# Fitting a nanobody to ribosomal protein uS11

A surface that mixes aromatic and aliphatic side chains with lysines and exposed backbone poses a double problem: a binder must cover the nonpolar groups while leaving the polar ones with partners or water. Our target, the bacterial small ribosomal subunit protein uS11, presents such a site. All structures and binding effects described here are predictions rather than measurements.

Target sequence: MAETSKKTISKKKKSNYKRSTRTVTKGRLYVSATFNNTLVSISDEKGNVLCWESTGGSGFSGSRKSTPYAATITVENAINKAKNNYGMNQMEVYLKGPGPGRDVALRVLRAQGIRVTLIADLTPVPHNGTRPRKARN

Starting nanobody: QVQLQESGGGLVQAGGSLRLSCAGSGRTSSINEVAWFRQAPGKEREFVSSIRLSDGSTVYRDSVKGRFTIARDNAANAVYLQMNSLKPEDTAVYYCAAKDRSAAKIYWGQGTQVTVSS

Modelled complex:
Amino acid sequence: MAETSKKTISKKKKSNYKRSTRTVTKGRLYVSATFNNTLVSISDEKGNVLCWESTGGSGFSGSRKSTPYAATITVENAINKAKNNYGMNQMEVYLKGPGPGRDVALRVLRAQGIRVTLIADLTPVPHNGTRPRKARN
Amino acid sequence: QVQLQESGGGLVQAGGSLRLSCAGSGRTSSINEVAWFRQAPGKEREFVSSIRLSDGSTVYRDSVKGRFTIARDNAANAVYLQMNSLKPEDTAVYYCAAKDRSAAKIYWGQGTQVTVSS
């Protein structure tokens, strides 16, 4: 099997591997930024998850999971995978929670040259619909 | 190359428990991390929990921490999610996902339905 050739790779594609060869230029970045952790996932426009990262999964532990530095690394890893594996250059951004990953995500996107087409806050809305409501379990 | 099959979903009353299992087959030796995601109707798929297979470290979303436990069963080549004190807001299709060591490949199961009635 000629494994160094582009045509060989495409000929023998594994069914689960085809995803890494498709192009997804526009996607959605979801950031769940709690005081304990930053959880990041990136999906296509249909909601199919393409990659995910977390502060724990990035090698941080304990209270270090809640630092701006840990959040930065977590978001950078996710965005780099989207760029490198899918050619992504545009994202809608969906933010949830008050943790340090909230602001960090926007700074990382700007630094990486990703065009942000939408920013939405998914944090629950208060009883009047205009004031944030703390609704944690 | 890697196939994942979830099981253990079903209908349960609030306050009850379920155990989900994610069984792996195929060339699973390259898998470094397994995660559970969930998706309720009309909502985005969200991360629930993960376990890194090299050292057993775990991550939980805050809303399930203390109620859910992720663990591996190396003998069965499986990861399970023990879900206790279930709430109606936990109702969703639960998916397991496995990440290759290179992180260039993600394998997904087909999902198992969890319904928590009040």
């Amino acid at each position: 099997m000629a494994e160094t050739s582009k045509k060989t790779i495409s000929k023998k594609k594994k069914s689960n591997y085809k995803r890494s060869t498709r192009t997804v230029t526009k996607g959605r970045l979801y950031v769940s930024a709690t005081f304990n952790n930053t959880l990041v996932s990136i999906s296509d426009e249909k909601g199919n998850v393409l990659c995910w990262e977390s502060t724990g999964g990035s090698g941080f532990s304990g209270s270090r999971k809640s630092t701006p530095y840990a959040a930065t690394i977590t978001v950078e890893n996710a965005i780099n995978k989207a760029k490198n594996n899918y050619g992504m250059n545009q994202m809608e951004v969906y933010l949830k929670g008050p943790g340090p990953g909230r602001d960090v995500a926007l700074r990382v996107l700007r630094a990486q040259g990703i065009r942000v087409t939408l920013i939405a806050d998914l944090t629950p809305v208060p009883h009047n619909g205009t004031r944030p409501r703390k609704a944690r379990n | 190359q890697v196939q994942l099959q979830e099981s253990g979903g079903g209908l349960v009353q609030a306050g009850g428990s379920l155990r989900l299992s994610c069984a792996g087959s195929g060339r699973t030796s390259s898998i470094n991390e397994v995660a559970w995601f969930r998706q309720a109707p009309g909502k985005e798929r969200e991360f629930v929990s993960s376990i890194r297979l090299s050292d057993g470290s775990t991550v939980y979303r805050d809303s399930v921490k203390g109620r859910f436990t992720i663990a591996r069963d190396n003998a069965a080549n499986a990861v399970y999610l023990q879900m206790n004190s279930l709430k109606p807001e936990d109702t969703a299709v639960y998916y397991c996902a496995a990440k290759d060591r290179s992180a260039a490949k993600i394998y997904w199961g087909q999902g198992t339905q969890v319904t928590v009635s009040s």

Numbering is sequential along each chain and follows no antibody scheme. Initially, binder Ala35, Phe37, Ala97, Lys99 and Ile106 surround target Trp52, while binder Phe47 and Val59 meet target Leu39.

## A35E and V59I

Binder Ala35, in CDR1, touches target Trp52, and Val59, in CDR2, touches target Leu39. In the presence of A35E and V59I, predicted binding appears greatly diminished. No reliable pose emerges. Burying a carboxylate beside the indole ring may be costly, but the two substitutions cannot be separated.

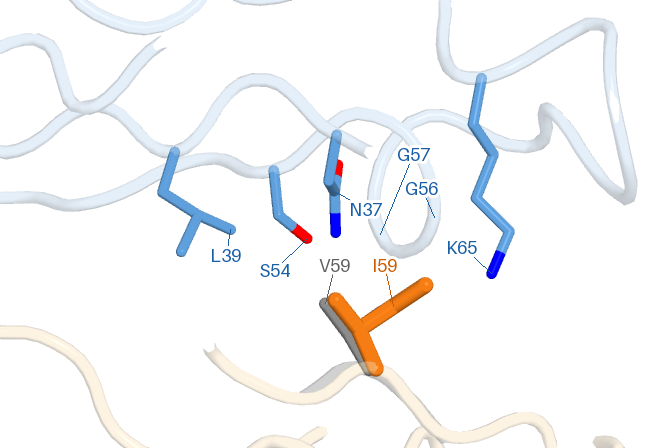
V59I is laid onto the earlier pose near target Leu39 and Gly56, with the old side chain gray, the new one orange and target residues blue. The close-ups each come from a single predicted structure, whose polar contacts are dashed; some don't hold up in repeat predictions, and the text doesn't count them.

## A35V and V59D

The same binder positions, facing target Trp52 and Leu39, now receive a branched side chain and an acid. The short version for this pair: likely worse binding. The binder cannot be placed with confidence. Crowding at 35 or charge at 59 could be responsible.

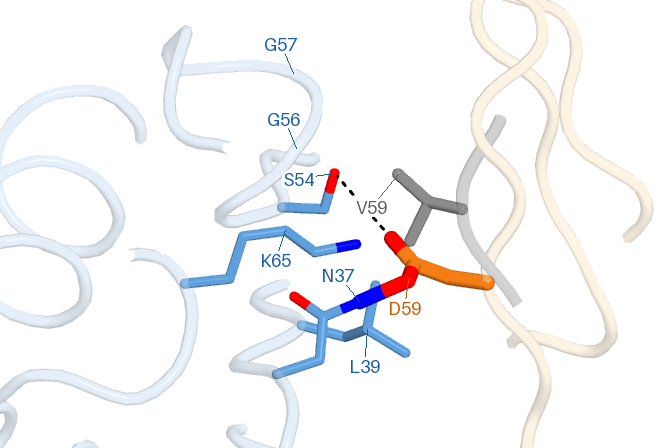
V59D is shown with target Leu39, Ser54 and Gly56.

## K99R

In CDR3, Lys99 lies against target Trp52 and hydrogen-bonds to its backbone, close to the like charge of target Lys81. Predicted consequence of K99R: greatly strengthened binding. The substitution is carried forward.

Arginine keeps the same contacts, but the pose shifts, bringing binder Ile106 against target Leu50 and binder Lys65 near target Lys65. The flat guanidinium group may suit the indole and its neighboring backbone better than an amine does.

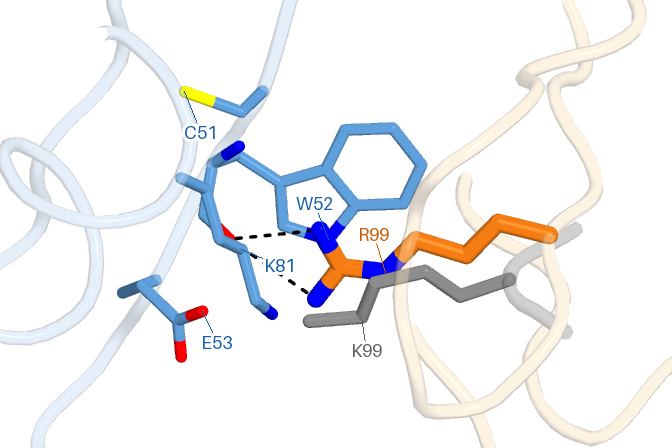
K99R is shown with target Trp52 and Lys81.

## R101F

Binder Arg101, in CDR3, has no persistent target contact. Carrying R101F, the binder is expected to attach about as firmly as the best design so far. Phenylalanine finds no steady partner either, which may explain the indifference, and arginine stays.

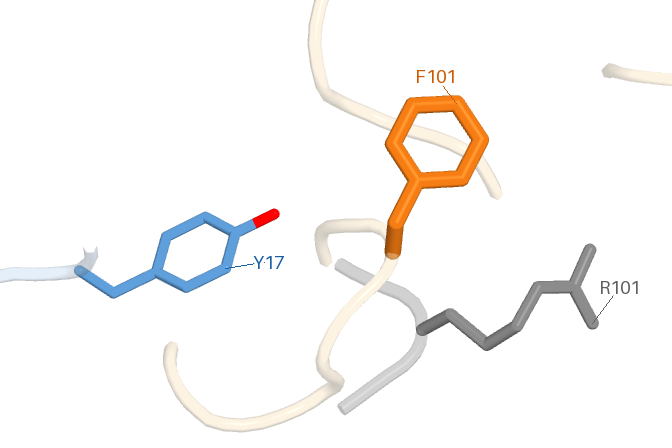
R101F is shown with target Tyr17.

## E33R and A103I

In CDR1, Glu33 touches and hydrogen-bonds to target Trp52, while CDR3's Ala103 rests on target Lys81. This candidate's predicted binding is much weaker than that of the best design so far. Arg33 only grazes target Trp52 and Gly57, and Ile103 has no lasting contact. Losing the glutamate's interactions is a plausible cause, though either substitution could contribute.

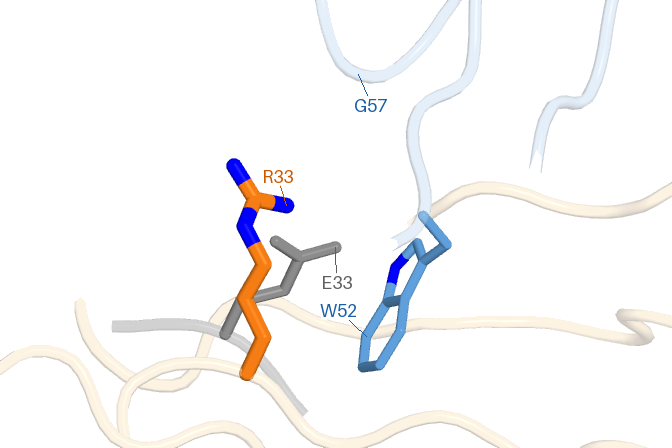
E33R is shown with target Trp52 and Gly57.

## D100N and A103L

Within CDR3, Asp100 has no steady target partner, and Ala103 touches target Lys81. Applied to the best design so far, this pair is predicted to favor binding. Both substitutions are carried forward alongside K99R.

Neither new side chain holds a target contact. Instead, binder Arg101 gains hydrogen bonds to the backbone of target Gly57 and, through its own backbone, to target Lys81, while binder Glu33 loses its hydrogen bond to target Trp52. The benefit may come from reshaping the loop, and neither substitution can claim it alone.

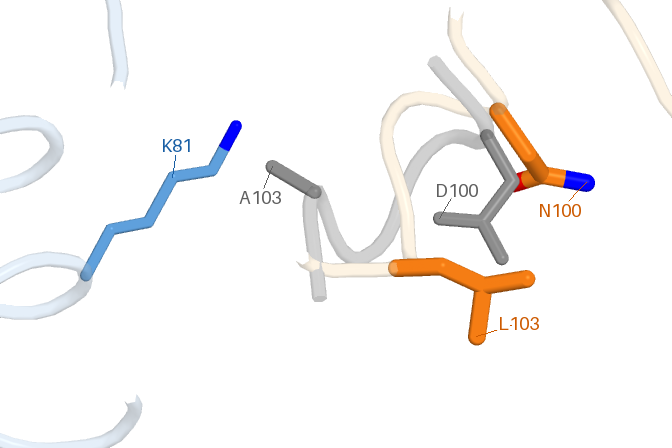
D100N and A103L are shown with target Lys81.

## A35R and A104I

Binder Ala35 abuts target Trp52, and Ala104, in CDR3, meets target Asn85. With A35R and A104I present, modelled binding appears sharply diminished. No dependable pose results. Every candidate that has enlarged position 35 has fared worse, suggesting limited room, although each carries a second substitution.

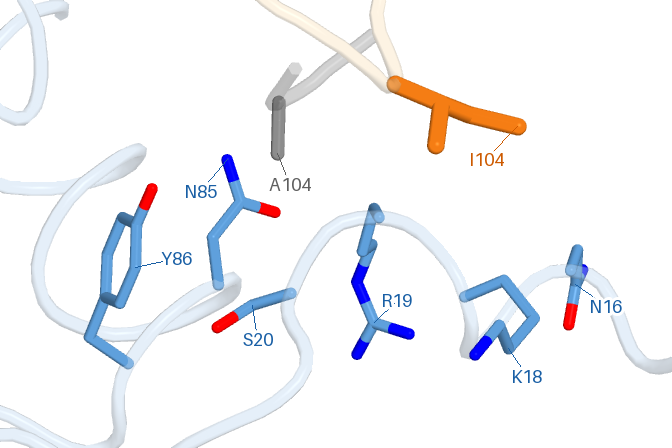
A104I is laid onto the earlier pose near target Arg19, Ser20 and Asn85.

## R99K and R101E

Binder Arg99 engages target Trp52, while Arg101 links target Gly57 and Lys81. In short: likely much worse binding.

Lys99 preserves the Trp52 contacts. Glu101 forms a salt bridge with target Lys81 but approaches the like charge of target Glu53. The pose shifts, and binder positions 52 and 101 both lose hydrogen bonds to target Gly57. Undoing K99R probably contributes, and the new salt bridge apparently cannot offset the losses.

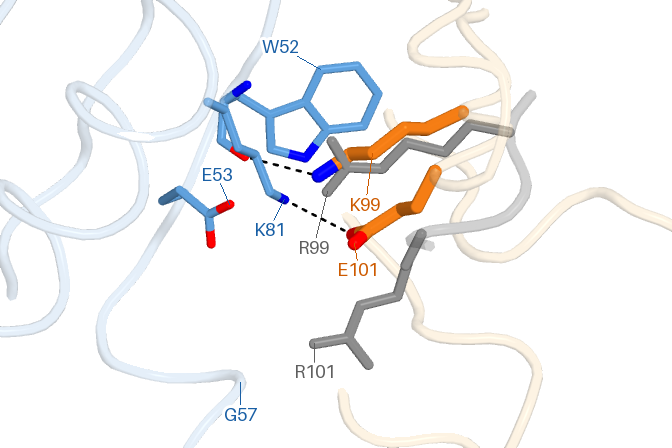
R99K and R101E are shown with target Trp52, Glu53, Gly57 and Lys81.

## R101T and A104L

Binder Arg101 hydrogen-bonds to target Gly57 and Lys81, and Ala104 touches target Asn85. Computed consequence of this pair: greatly weakened binding.

Thr101 keeps the backbone bond to target Lys81, and Leu104 adds contacts with target Arg19 and Ser20. However, target Gly57 loses its bonds to binder positions 52 and 101, which may outweigh the added packing.

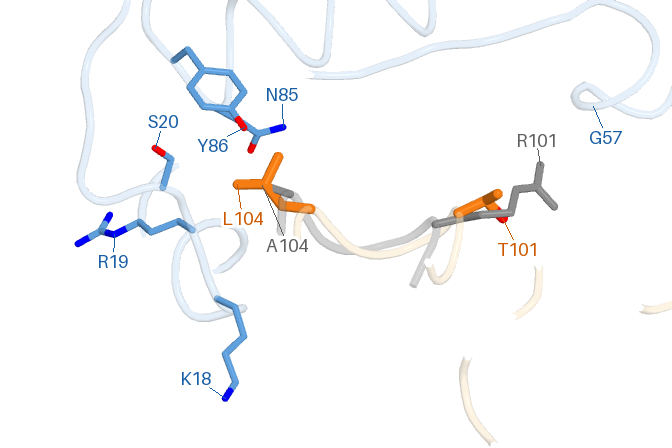
R101T and A104L are shown with target Arg19, Gly57 and Asn85.

## R52Y and R99H

Binder Arg52, in CDR2, hydrogen-bonds to the backbone of target Gly57, as Arg99 does to that of target Trp52. Carrying R52Y and R99H, the binder is expected to attach far less firmly.

In a shifted pose, Tyr52 rests on target Gly56 and Gly57, while His99 touches target Trp52 and hydrogen-bonds to target Lys81. Both original backbone bonds disappear, suggesting that these rings replace arginine's long reach poorly.

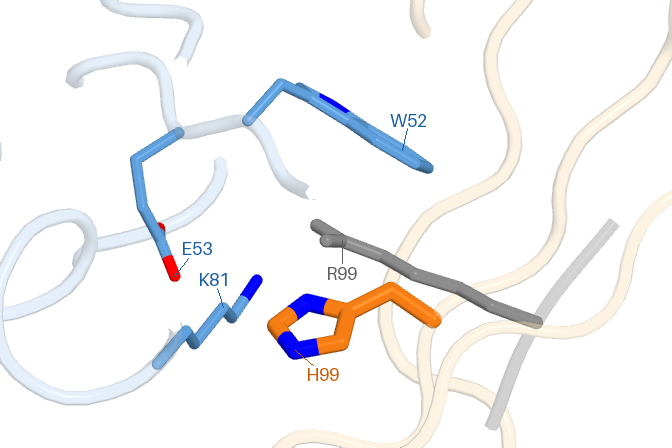
R99H is shown with target Trp52, Glu53 and Lys81.

## E33D and A104I

Binder Glu33 lies against target Trp52, and Ala104 against target Asn85. Binding of this candidate is modelled as weaker than that of the best design so far. The pose moves, and Ile104 reaches target Lys18, Ser20 and Asn85, but Asp33 scarcely meets the tryptophan. Aspartate conserves the charge yet may be one methylene too short.

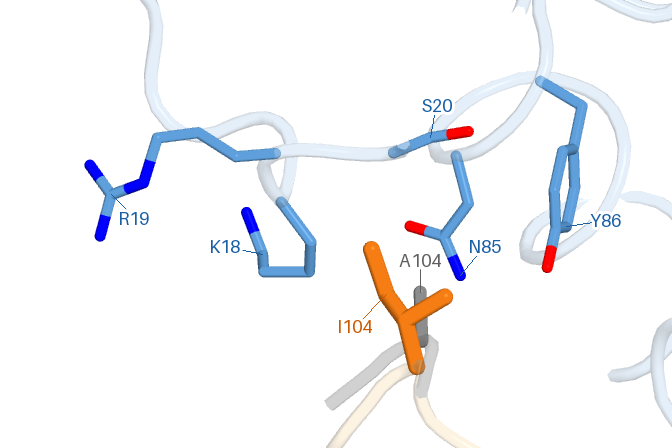
A104I is shown with target Lys18, Ser20 and Asn85.

## R101S

Binder Arg101 reaches target Gly57 with its side chain and target Lys81 with its backbone. Applied to the best design so far, R101S is predicted to disfavor binding.

Serine retains only the Lys81 bond, and binder Arg52 also lets go of target Gly57. Arg101 seemed dispensable when R101F was tried, but it then had no steady partner. A residue's value can depend on its neighbors.

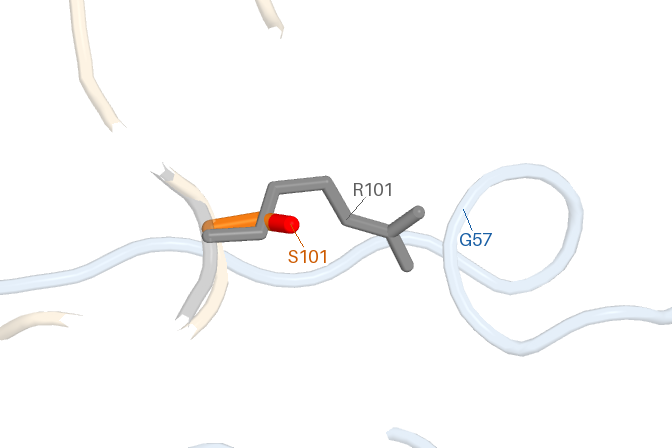
R101S is shown with target Gly57.

## E33L and K105Y

Binder Glu33 contacts target Trp52, whereas Lys105, in CDR3, only brushes target Arg19. In the presence of E33L and K105Y, predicted binding appears greatly diminished. Without a trustworthy pose, contacts cannot show which substitution is responsible.

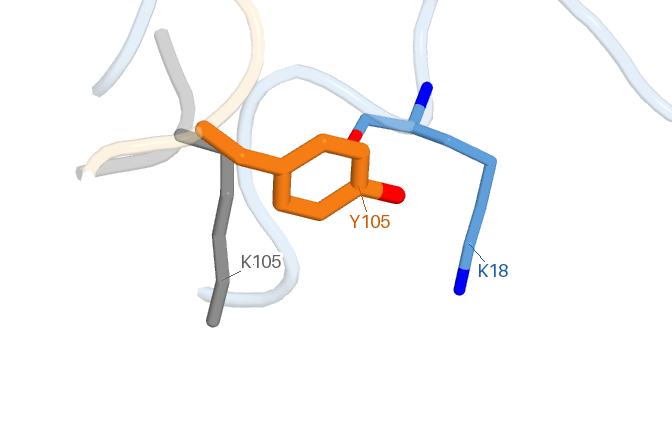
K105Y is laid onto the earlier pose near target Lys18.

## R99L and I106V

Binder Arg99 and Ile106, both in CDR3, touch target Trp52, and Ile106 also covers target Leu50. The short version for this pair: likely far worse binding. The pose is uncertain. Leucine cannot donate a side-chain hydrogen bond and valine offers less packing surface, so both could contribute.

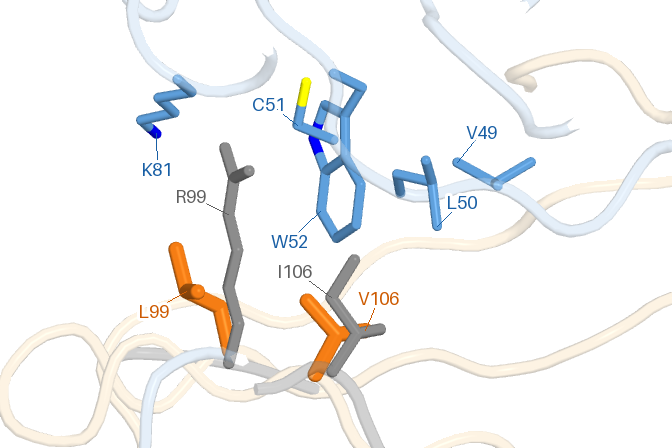
R99L and I106V are laid onto the earlier pose near target Leu50, Trp52 and Lys81.

## R99L

Here only binder Arg99 changes, the residue that both lies against target Trp52 and bonds to its backbone. Predicted consequence of R99L: greatly weakened binding. Again no reliable pose forms, so the loss does not require I106V. Nonpolar bulk alone seems insufficient at this position.

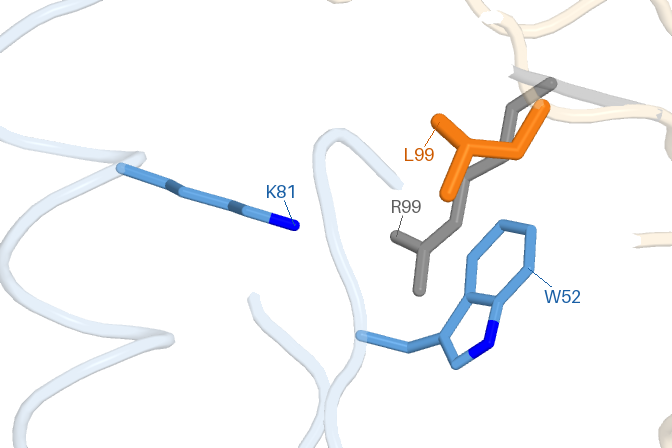
R99L is laid onto the earlier pose near target Trp52 and Lys81.

## E33L

Binder Glu33 rests against target Trp52. Carrying E33L alone, the binder is expected to attach much less firmly. No convincing pose is found, even without K105Y. Together with the arginine and aspartate candidates, this suggests that glutamate's length and acidic tip both matter.

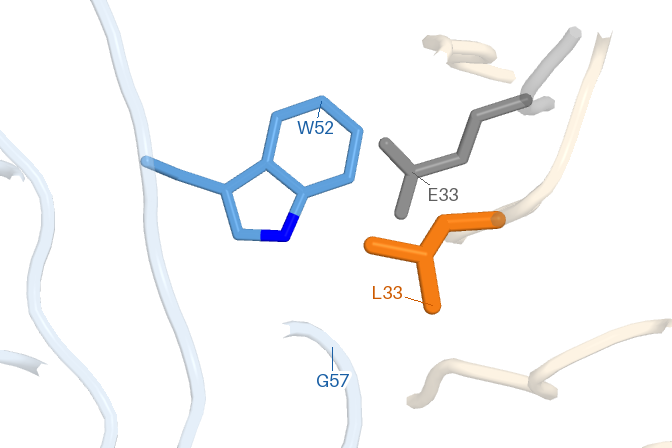
E33L is shown with target Trp52 and Gly57.

## A104W

Binder Ala104 touches target Asn85. The A104W candidate's predicted binding is about on par with that of the best design so far. Tryptophan contacts target Arg19, Ser20 and Asn85 and hydrogen-bonds to the Arg19 backbone. These added contacts bring no clear gain, for reasons the structure leaves open, and alanine stays.

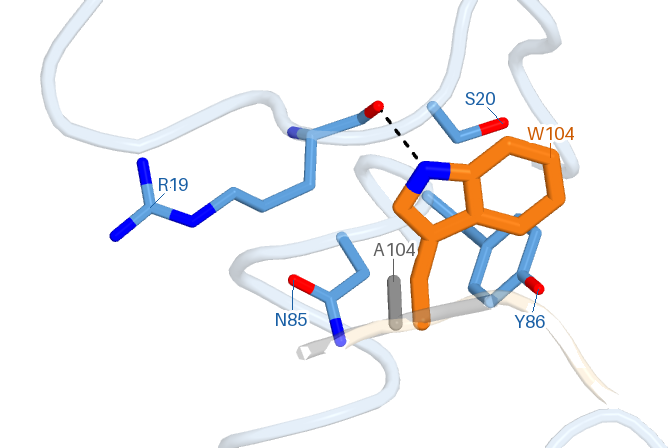
A104W is shown with target Arg19, Ser20, Asn85 and Tyr86.

## The design carrying K99R, D100N and A103L

The best design overall combines these three CDR3 substitutions. It is predicted to bind far better than the starting nanobody, with a confidently modelled interface.

Final sequence: QVQLQESGGGLVQAGGSLRLSCAGSGRTSSINEVAWFRQAPGKEREFVSSIRLSDGSTVYRDSVKGRFTIARDNAANAVYLQMNSLKPEDTAVYYCAARNRSLAKIYWGQGTQVTVSS

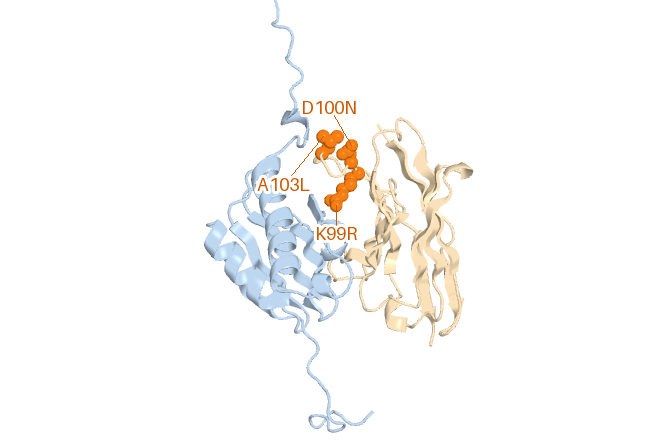
The final complex shows the target in pale blue and the binder in pale orange, with the substituted side chains as orange spheres.

## What this target wants from a binder

The predictions favor a close fit around target Trp52, supplied by binder Glu33, Ala35, Phe37, Phe47, Ala97, Arg99 and Ile106. Framework aromatics at 37, 47 and 108 also cover target Val49 and Leu39, and binder Asp62 hydrogen-bonds to target Thr34, Asn36 and Asn37, although these positions remain untested.

Single substitutions support arginine at binder position 99, glutamate at 33 and, once Asn100 and Leu103 are present, arginine at 101. Paired substitutions suggest, less securely, keeping alanine at 35 and arginine at 52, which joins Arg101 in bonding to the target's Gly57 backbone.

The predictions argue against leucine at 33 or 99, bulk or charge at 35, and trading hydrogen bonds to the target backbone for extra packing. Position 104 accepts tryptophan, but more contact there brings no predicted advantage.